# Reading a nanobody interface on a Nocardioides DUF6318 protein, variant by variant

Target, a DUF6318 domain-containing protein from Nocardioides (possibly one domain of it): MSLRTLGALTLTIALALSACTGDDPEPTFAPEPSASATTSPAAASPTPVAQSPEDAVRAWVEARNRALQNGDTSGVESLSSPSCSTCEDLVEPIEAVYGSGGRFQTPGWEIAGLEVQSETDTHANLTVGLTYAAGSTIPSEGASPVEYGAENHMATFRLRHGGGRWLVDFIGYLS

Starting nanobody (VHH): EVQLVESGGGLVQAGGSLRLSCVASGIKFTKRAMAWYRQPPGNERDWVATIGRKNTRYADSVKGRFTVSRDNAKNTLYLQMNSLEPEDTATYYCWDNRNRIWGQGTLVTVSS

Predicted complex (target, then binder):
């Protein structure tokens, strides 16, 4: 049992058809759209592009939370490096639940803290405190909900800058 | 364009076996969760099985009798169906949740 990359296990093990997360998004003040201006009255802003590593991590977490709510993982994919297998490990279980006719009832992840450990023009490493919200998951069509409690974790996010923006390239547990 | 084509359906007696295939084009299976669904005559589609990168899942009604697998080199999803019962009679579909696309379906009829 390794804690370092157990991010790949959280959703799958949490989903041992058991401790899954999912959630109600923030619909009335839609998150900053990565590709489109929100009209939450912030002027039609081109700033949804993640201009810093911190913003890229926040956008990635928000996109994953949204995928829990609607099953659409395209936002998370667009914020992930194609080579990020740990990103895929955290996203594929969402697709598997929705593909099985299941659903999530949890807010997902909340960033409790975020610290840049290193940054160059092309790479960044961040330490991120994550709270996995309590909730339940219906793992497949007709299944009973599986409930789980909140968990706190520390993670490392490694990012690379390419194609004019920061992409998540690796996610792992520190604790 | 993504397309999914099922095959391998047919008429079989109760207790028999069939293997269904779903060939995909326009996607690679290696990093996707893929599913089998079935639609009994006159009923809605029901989930049967899902294969992800690391795990498989089965509806209770087929557990122990059906096995989902894939061959990434052939871009093909399989459903091995054993100990077939008349209640397994349905049109079987593969499903790609990421692209929200169904195959055309293949009919399985299990006679008593």
């Amino acid at each position: 049992m390794s804690l370092r990359t157990l991010g790949a296990l959280t959703l799958t093990i949490a989903l041992a058809l058991s401790a899954c997360t999912g959630d109600d998004p923030e619909p009335t003040f839609a998150p900053e759209p990565s590709a489109s201006a929100t009209t939450s009255p912030a002027a039609a802003s081109p700033t949804p592009v993640a201009q810093s590593p911190e913003d890229a991590v926040r956008a990635w977490v928000e996109a994953r939370n949204r995928a829990l709510q609607n099953g659409d993982t395209s936002g998370v994919e667009s914020l992930s490096s194609p080579s990020c297998s740990t990103c895929e490990d955290l996203v594929e279980p969402i697709e598997a639940v929705y593909g099985s006719g299941g659903r999530f009832q949890t807010p997902g992840w909340e960033i409790a803290g975020l610290e840049v450990q290193s940054e160059t023009d092309t790479h960044a490493n961040l330490t991120v405190g994550l709270t996995y919200a309590a909730g339940s998951t219906i793992p497949s069509e007709g299944a009973s909900p599986v409930e789980y409690g909140a968990e706190n974790h520390m993670a490392t996010f490694r990012l690379r800058h390419g194609g004019g923006r920061w992409l998540v390239d690796f996610i792992g547990y520190l604790s | 364009e993504v397309q999914l084509v099922e095959s391998g359906g047919g008429l079989v007696q109760a207790g028999g076996s069939l293997r269904l295939s779903c060939v995909a084009s326009g996607i690679k299976f290696t990093k996707r969760a893929m599913a089998w669904y079935r639609q009994p005559p006159g009923n809605e589609r029901d989930w049967v099985a899902t294969i992800g990168r690391k795990n498989t899942r089965y509806a209770d009604s087929v557990k122990g009798r059906f096995t989902v697998s894939r061959d990434n080199a052939k871009n093909t999803l399989y459903l091995q169906m054993n100990s077939l019962e008349p209640e397994d009679t349905a049109t079987y579909y593969c499903w790609d949740n990421r692209n929200r696309i169904w195959g055309q379906g293949t009919l399985v009829t299990v006679s008593s």

The site was an acidic helical surface carrying the target's Glu77, Glu88, Asp89, Glu92 and Glu95, continuing through Ala96, Tyr98, Gly99 and Ser100. Loops around Gly71 and Pro139 flanked it. Residues are numbered sequentially along each chain, without an antibody numbering scheme, and all mutations are in the nanobody. The structures were modeled, so every effect on binding described here is a prediction.

## 1. R57M

Arg57 in CDR2 lay against the target's Ala96 and hydrogen-bonded to the backbone of its Pro139. With methionine there, predicted affinity was much lower.

No reliable binding mode emerged. Methionine cannot supply that hydrogen bond, which may have mattered in this starting interface.

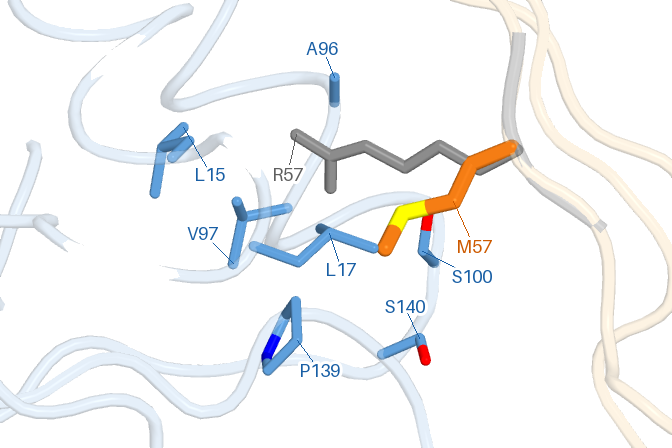
R57M near the target's Ala96, Ser100 and Pro139, with the old side chain in gray, the new one in orange and target residues in blue. Here and below, any dashes link polar atoms that lie close in one sampled model; some don't hold up in repeat predictions, and the text doesn't count them.

## 2. T50G/R53L

In CDR2, Thr50 touched the target's Ala96 and hydrogen-bonded to Ser100, while Arg53 formed a salt bridge with Asp89 and contacted Glu92. The variant badly underperformed the starting design in silico.

Its placement was uncertain. Losing either the hydroxyl or the positive charge could have been responsible.

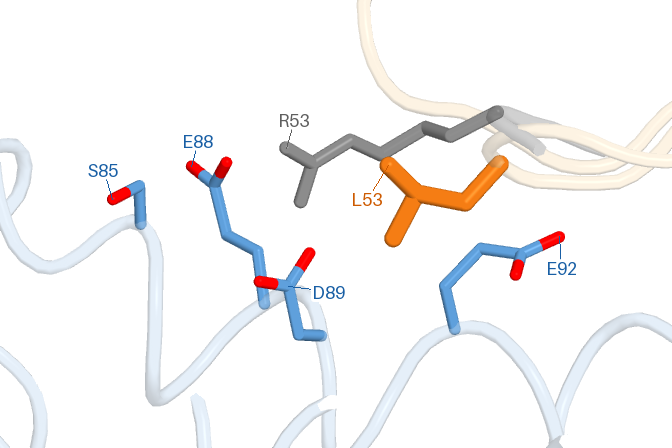
R53L beside the target's Glu88, Asp89 and Glu92.

## 3. A33P/R53Y/R98F

Ala33 in CDR1 rested against the target's Glu95 and Ala96. Arg53 paired with Asp89, and Arg98 in CDR3 with Glu77 and Glu95. The combination was predicted to be severely damaging.

The complex could not be modeled convincingly. Aromatic rings cannot replace salt bridges to an acidic surface, and proline may also have strained the backbone.

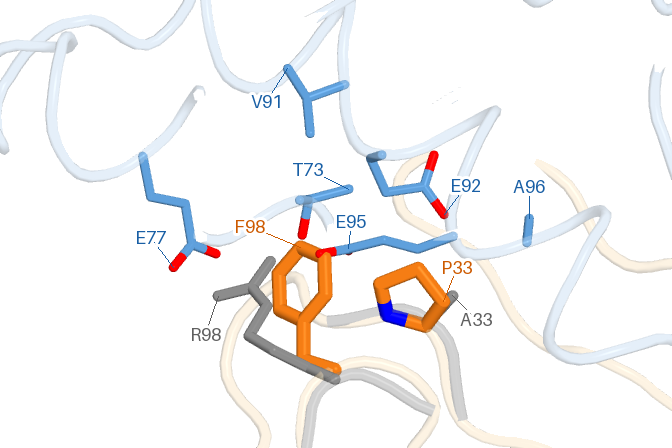
R98F and A33P near the target's Glu77, Glu95 and Ala96.

## 4. A33V

This time Ala33, next to the target's Glu95 and Ala96, was changed alone. Valine was expected to enhance affinity greatly, and this became the best design so far.

Val33 kept both neighbors and probably filled the space against the helix more fully. The nanobody's Arg53 gained contacts with Glu88 and a salt bridge to Glu92, although Tyr37 and Thr50 lost some packing.

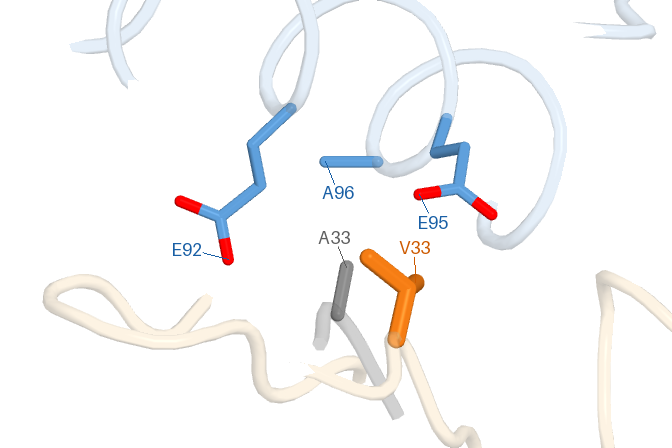
A33V against the target's Glu92, Glu95 and Ala96.

## 5. R53D/Y58H

Arg53 now formed salt bridges with the target's Glu88, Asp89 and Glu92, whereas Tyr58, also in CDR2, made no lasting contact. The predicted effect was strongly negative relative to the A33V design.

No dependable pose was found. Repulsion between aspartate and the acidic cluster is the likeliest explanation, though Y58H may have contributed.

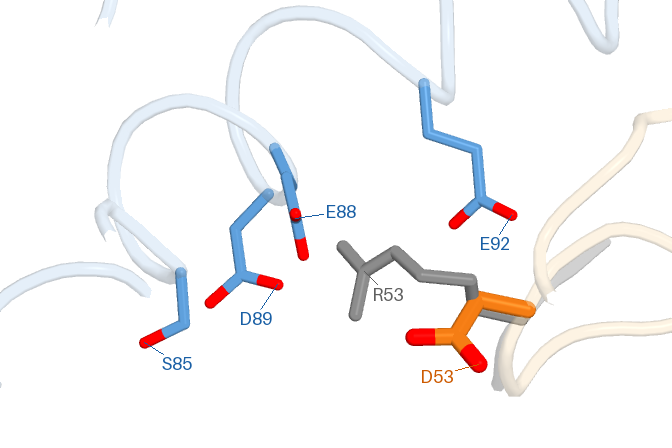
R53D facing the target's Glu88, Asp89 and Glu92.

## 6. K31I/R53W

Lys31 in CDR1 formed a salt bridge with the target's Glu88, part of the cluster that Arg53 engaged. Predicted affinity fell far below that of the best design so far.

Ile31 made no consistent contact. Trp53 lay against Glu88 and Glu92 but could not pair with their charges, suggesting that bulk was a poor substitute for electrostatics here.

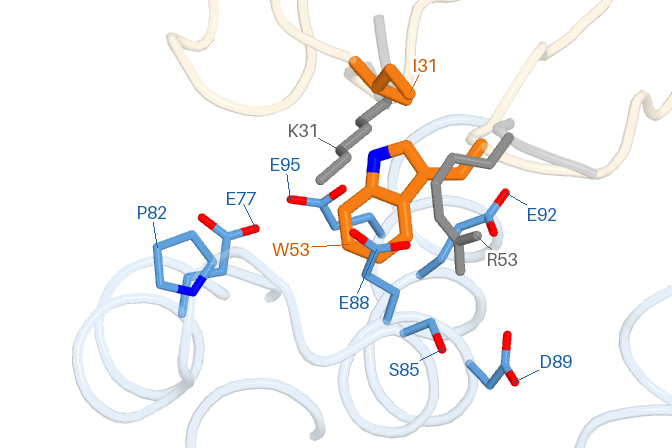
R53W and K31I near the target's Glu88, Asp89 and Glu92.

## 7. G52A

Gly52 in CDR2 only grazed the target's Glu92. Alanine was predicted to be tolerated, with no clear gain, and was not kept.

The methyl group met Glu92, but neighboring Arg53 lost its packing and hydrogen bond with Glu88. These changes may have canceled out.

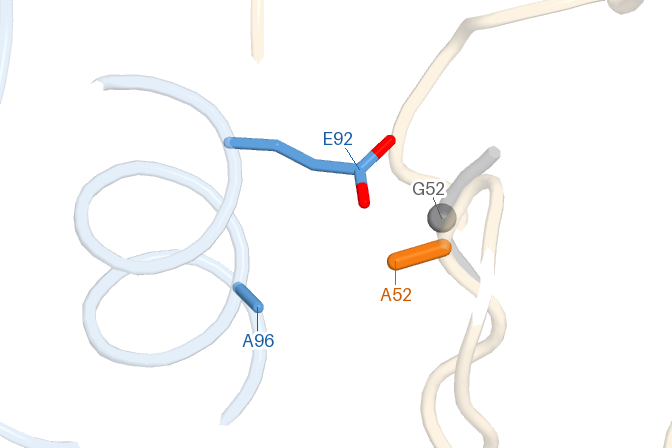
G52A near the target's Glu92 and Ala96.

## 8. N55I/N97Q

Asn55 in CDR2 had no regular partner. Asn97 in CDR3 touched the target's Tyr98 and Gly99 and hydrogen-bonded to the Gly99 backbone. The pair outperformed the A33V design in silico and was carried forward.

Ile55 added packing against Glu92 and Ala96. The longer Gln97 retained the old contacts while reaching Glu95 and hydrogen-bonding to the Gly71 backbone. Either mutation, or both, could explain the gain.

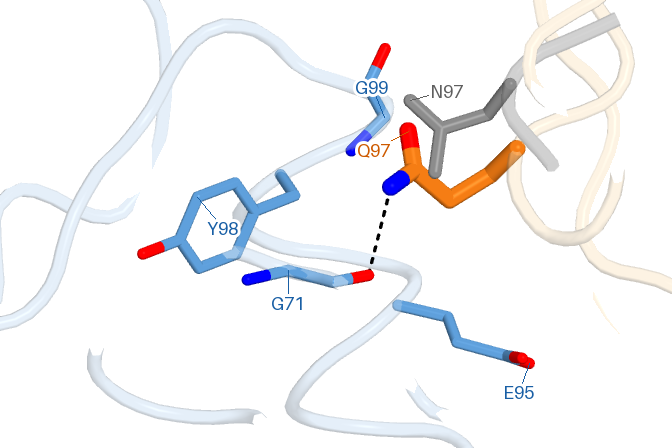
N97Q among the target's Gly71, Glu95, Tyr98 and Gly99.

## 9. Q97Y

Gln97 linked the backbones of the target's Gly71 and Gly99 and touched Glu95 and Tyr98. Tyrosine was expected to reduce affinity, so glutamine stayed.

Tyr97 still bonded to Gly71 but lost the Gly99 hydrogen bond and the Glu95 contact. A flexible amide seemed better suited to spanning this gap than a rigid ring.

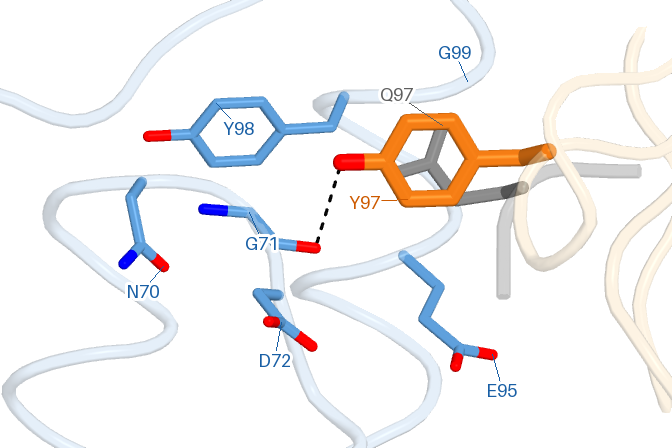
Q97Y near the target's Gly71, Glu95, Tyr98 and Gly99.

## 10. R100Y

Arg100 in CDR3 hydrogen-bonded to the backbone of the target's Asn70. Tyrosine left predicted affinity about unchanged and was not adopted.

Tyr100 bonded to the Gly71 backbone instead. This arginine's charge appeared dispensable, perhaps because its partner was uncharged.

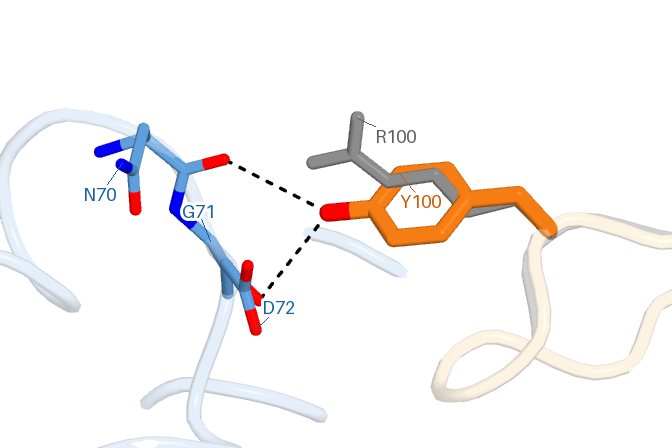
R100Y beside the target's Asn70, Gly71 and Asp72.

## 11. V33M/G52N/R53S

Val33 sat against the target's Glu92 and Glu95, Gly52 skimmed Glu92, and Arg53 paired with Glu88, Asp89 and Glu92. The variant heavily underperformed the best design so far in silico.

Its binding mode was unresolved. Serine removed the charge, and the larger residues at 33 and 52 may have crowded the helix.

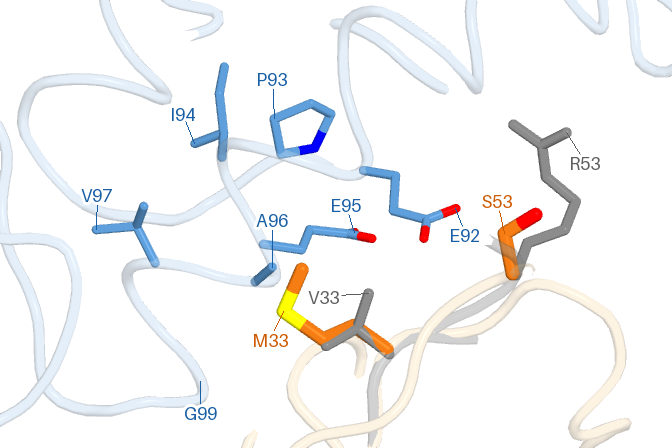
R53S and V33M near the target's Glu92, Glu95 and Ala96.

## 12. T30E/R32G/R57M

Thr30 and Arg32 in CDR1 had no persistent target contacts, and by this stage neither did Arg57. The combination was predicted to be advantageous and became the best design so far.

The nanobody shifted. Glu30 still had no partner, Gly32 lightly brushed the target's Glu95, and Met57 settled against Ala96 and Pro139. Glu88 exchanged its salt bridge with the nanobody's Arg53 for one with Arg98.

Unlike in variant 1, R57M had no hydrogen bond to remove, which may explain why it was accommodated. This variant alone could not show which mutation helped.

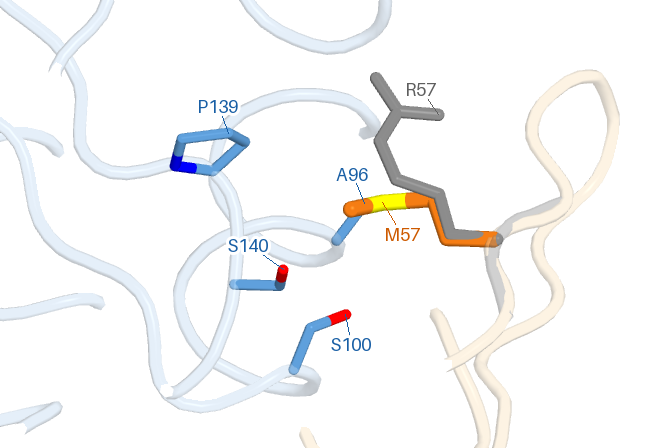
R57M near the target's Ala96, Pro139 and Ser140.

## 13. T50D/G52L/R53V

Thr50 contacted the target's Ala96 and Ser100, Gly52 was just within reach of Glu92, and Arg53 retained its Asp89 salt bridge. The predicted effect was sharply negative against variant 12.

No credible complex resulted. Added negative charge, extra bulk and the lost salt bridge were all plausible causes.

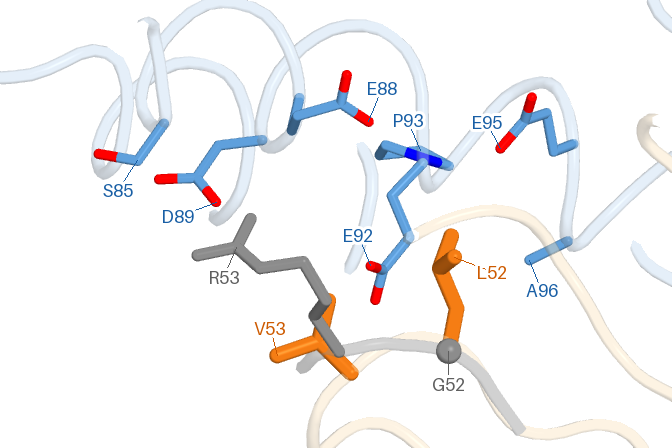
R53V and G52L near the target's Asp89, Glu92 and Ala96.

## 14. T50V/R98N

Thr50 hydrogen-bonded to the target's Ser100, and Arg98 paired with Glu77, Glu88 and Glu95. Replacing both was expected to reduce affinity drastically.

The nanobody adopted a different pose, with Val50 against the target's Met154 and Asn98 marginally contacting Gln117. Removing the hydroxyl and the charge together probably left too little to hold the original arrangement.

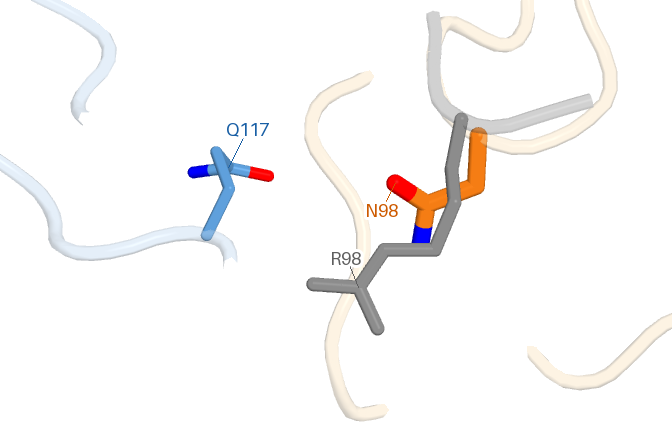
R98N with the target's Gln117.

## 15. V33Y/M57H/R98H

Val33 touched the target's Glu95 and Ala96, Met57 touched Ala96 and Pro139, and Arg98 engaged the glutamates. Predicted affinity was far lower than for the best design so far.

The modeled placement was unreliable. Histidine is shorter than arginine and mostly neutral, and tyrosine may have been too large at 33, but the individual effects could not be separated.

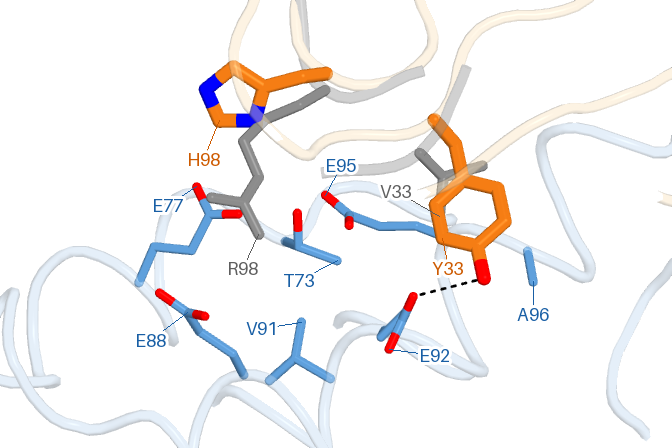
R98H and V33Y near the target's Glu77, Glu88, Glu95 and Ala96.

## 16. M57R

This reversion replaced Met57, which lay against the target's Ala96 and Pro139. It was predicted to be roughly neutral, and methionine was retained.

Arg57 traded that packing for a hydrogen bond to the Pro139 backbone. Either interaction apparently served in this background, suggesting that variant 12 owed its gain mainly to the CDR1 mutations.

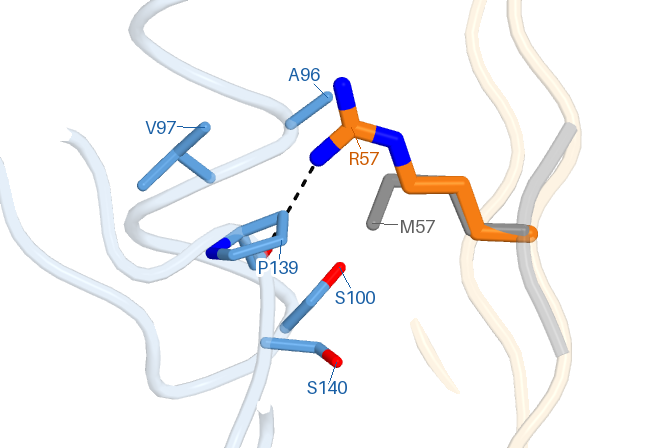
M57R near the target's Ala96, Pro139 and Ser140.

## 17. G32A

Gly32 made only glancing contact with the target's Glu95. Adding a methyl group was predicted to be highly damaging, so glycine remained.

The pose shifted, Ala32 made no stable contact, and the nanobody's Arg98 lost its Glu88 salt bridge. These contacts hardly explain so large a drop. Glycine may have permitted a backbone shape that the shifted interface needed.

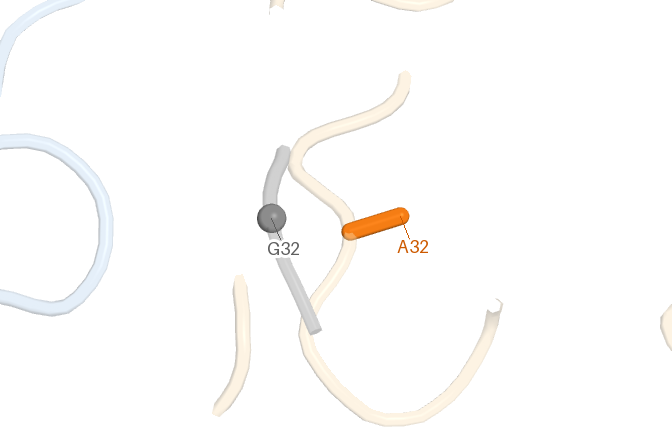
G32A, with no target residue close enough to be drawn.

## The resulting design and what the target wants

The best design overall was variant 12, carrying T30E/R32G/A33V/N55I/R57M/N97Q. It far outperformed the starting nanobody in silico, with a confidently modeled interface.

Final sequence: EVQLVESGGGLVQAGGSLRLSCVASGIKFEKGVMAWYRQPPGNERDWVATIGRKITMYADSVKGRFTVSRDNAKNTLYLQMNSLEPEDTATYYCWDQRNRIWGQGTLVTVSS

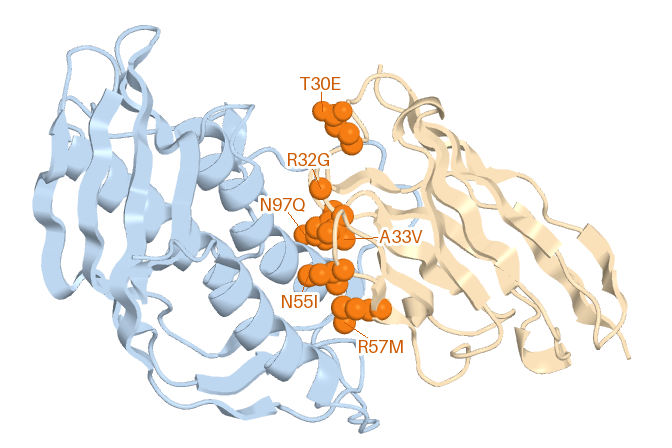
The final complex, with the target in pale blue, the nanobody in pale orange and side chains that differ from the start as orange spheres.

The predictions favored long, positively charged side chains facing the acidic surface: the nanobody's Arg53 toward Asp89, and Arg98 toward Glu77, Glu88 and Glu95. Every variant replacing either fared much worse, though always alongside other mutations. The same caveat applied to Thr50, whose hydroxyl met the target's Ser100.

Around the target's Ala96, the models favored modest hydrophobic side chains, most clearly Val33, with Ile55 supported only as part of a pair. Gln97 suited the exposed backbone near Gly71 and Gly99, and the final interface preferred glycine to alanine at 32. The framework's Tyr37 and Trp47 also contacted the target but were never varied.

There was some latitude for alanine at 52, tyrosine at 100 and, in the final background, arginine or methionine at 57. The predictions argued against removing or reversing the key positive charges and against tyrosine at 97, and more tentatively against large side chains at 33 or 52.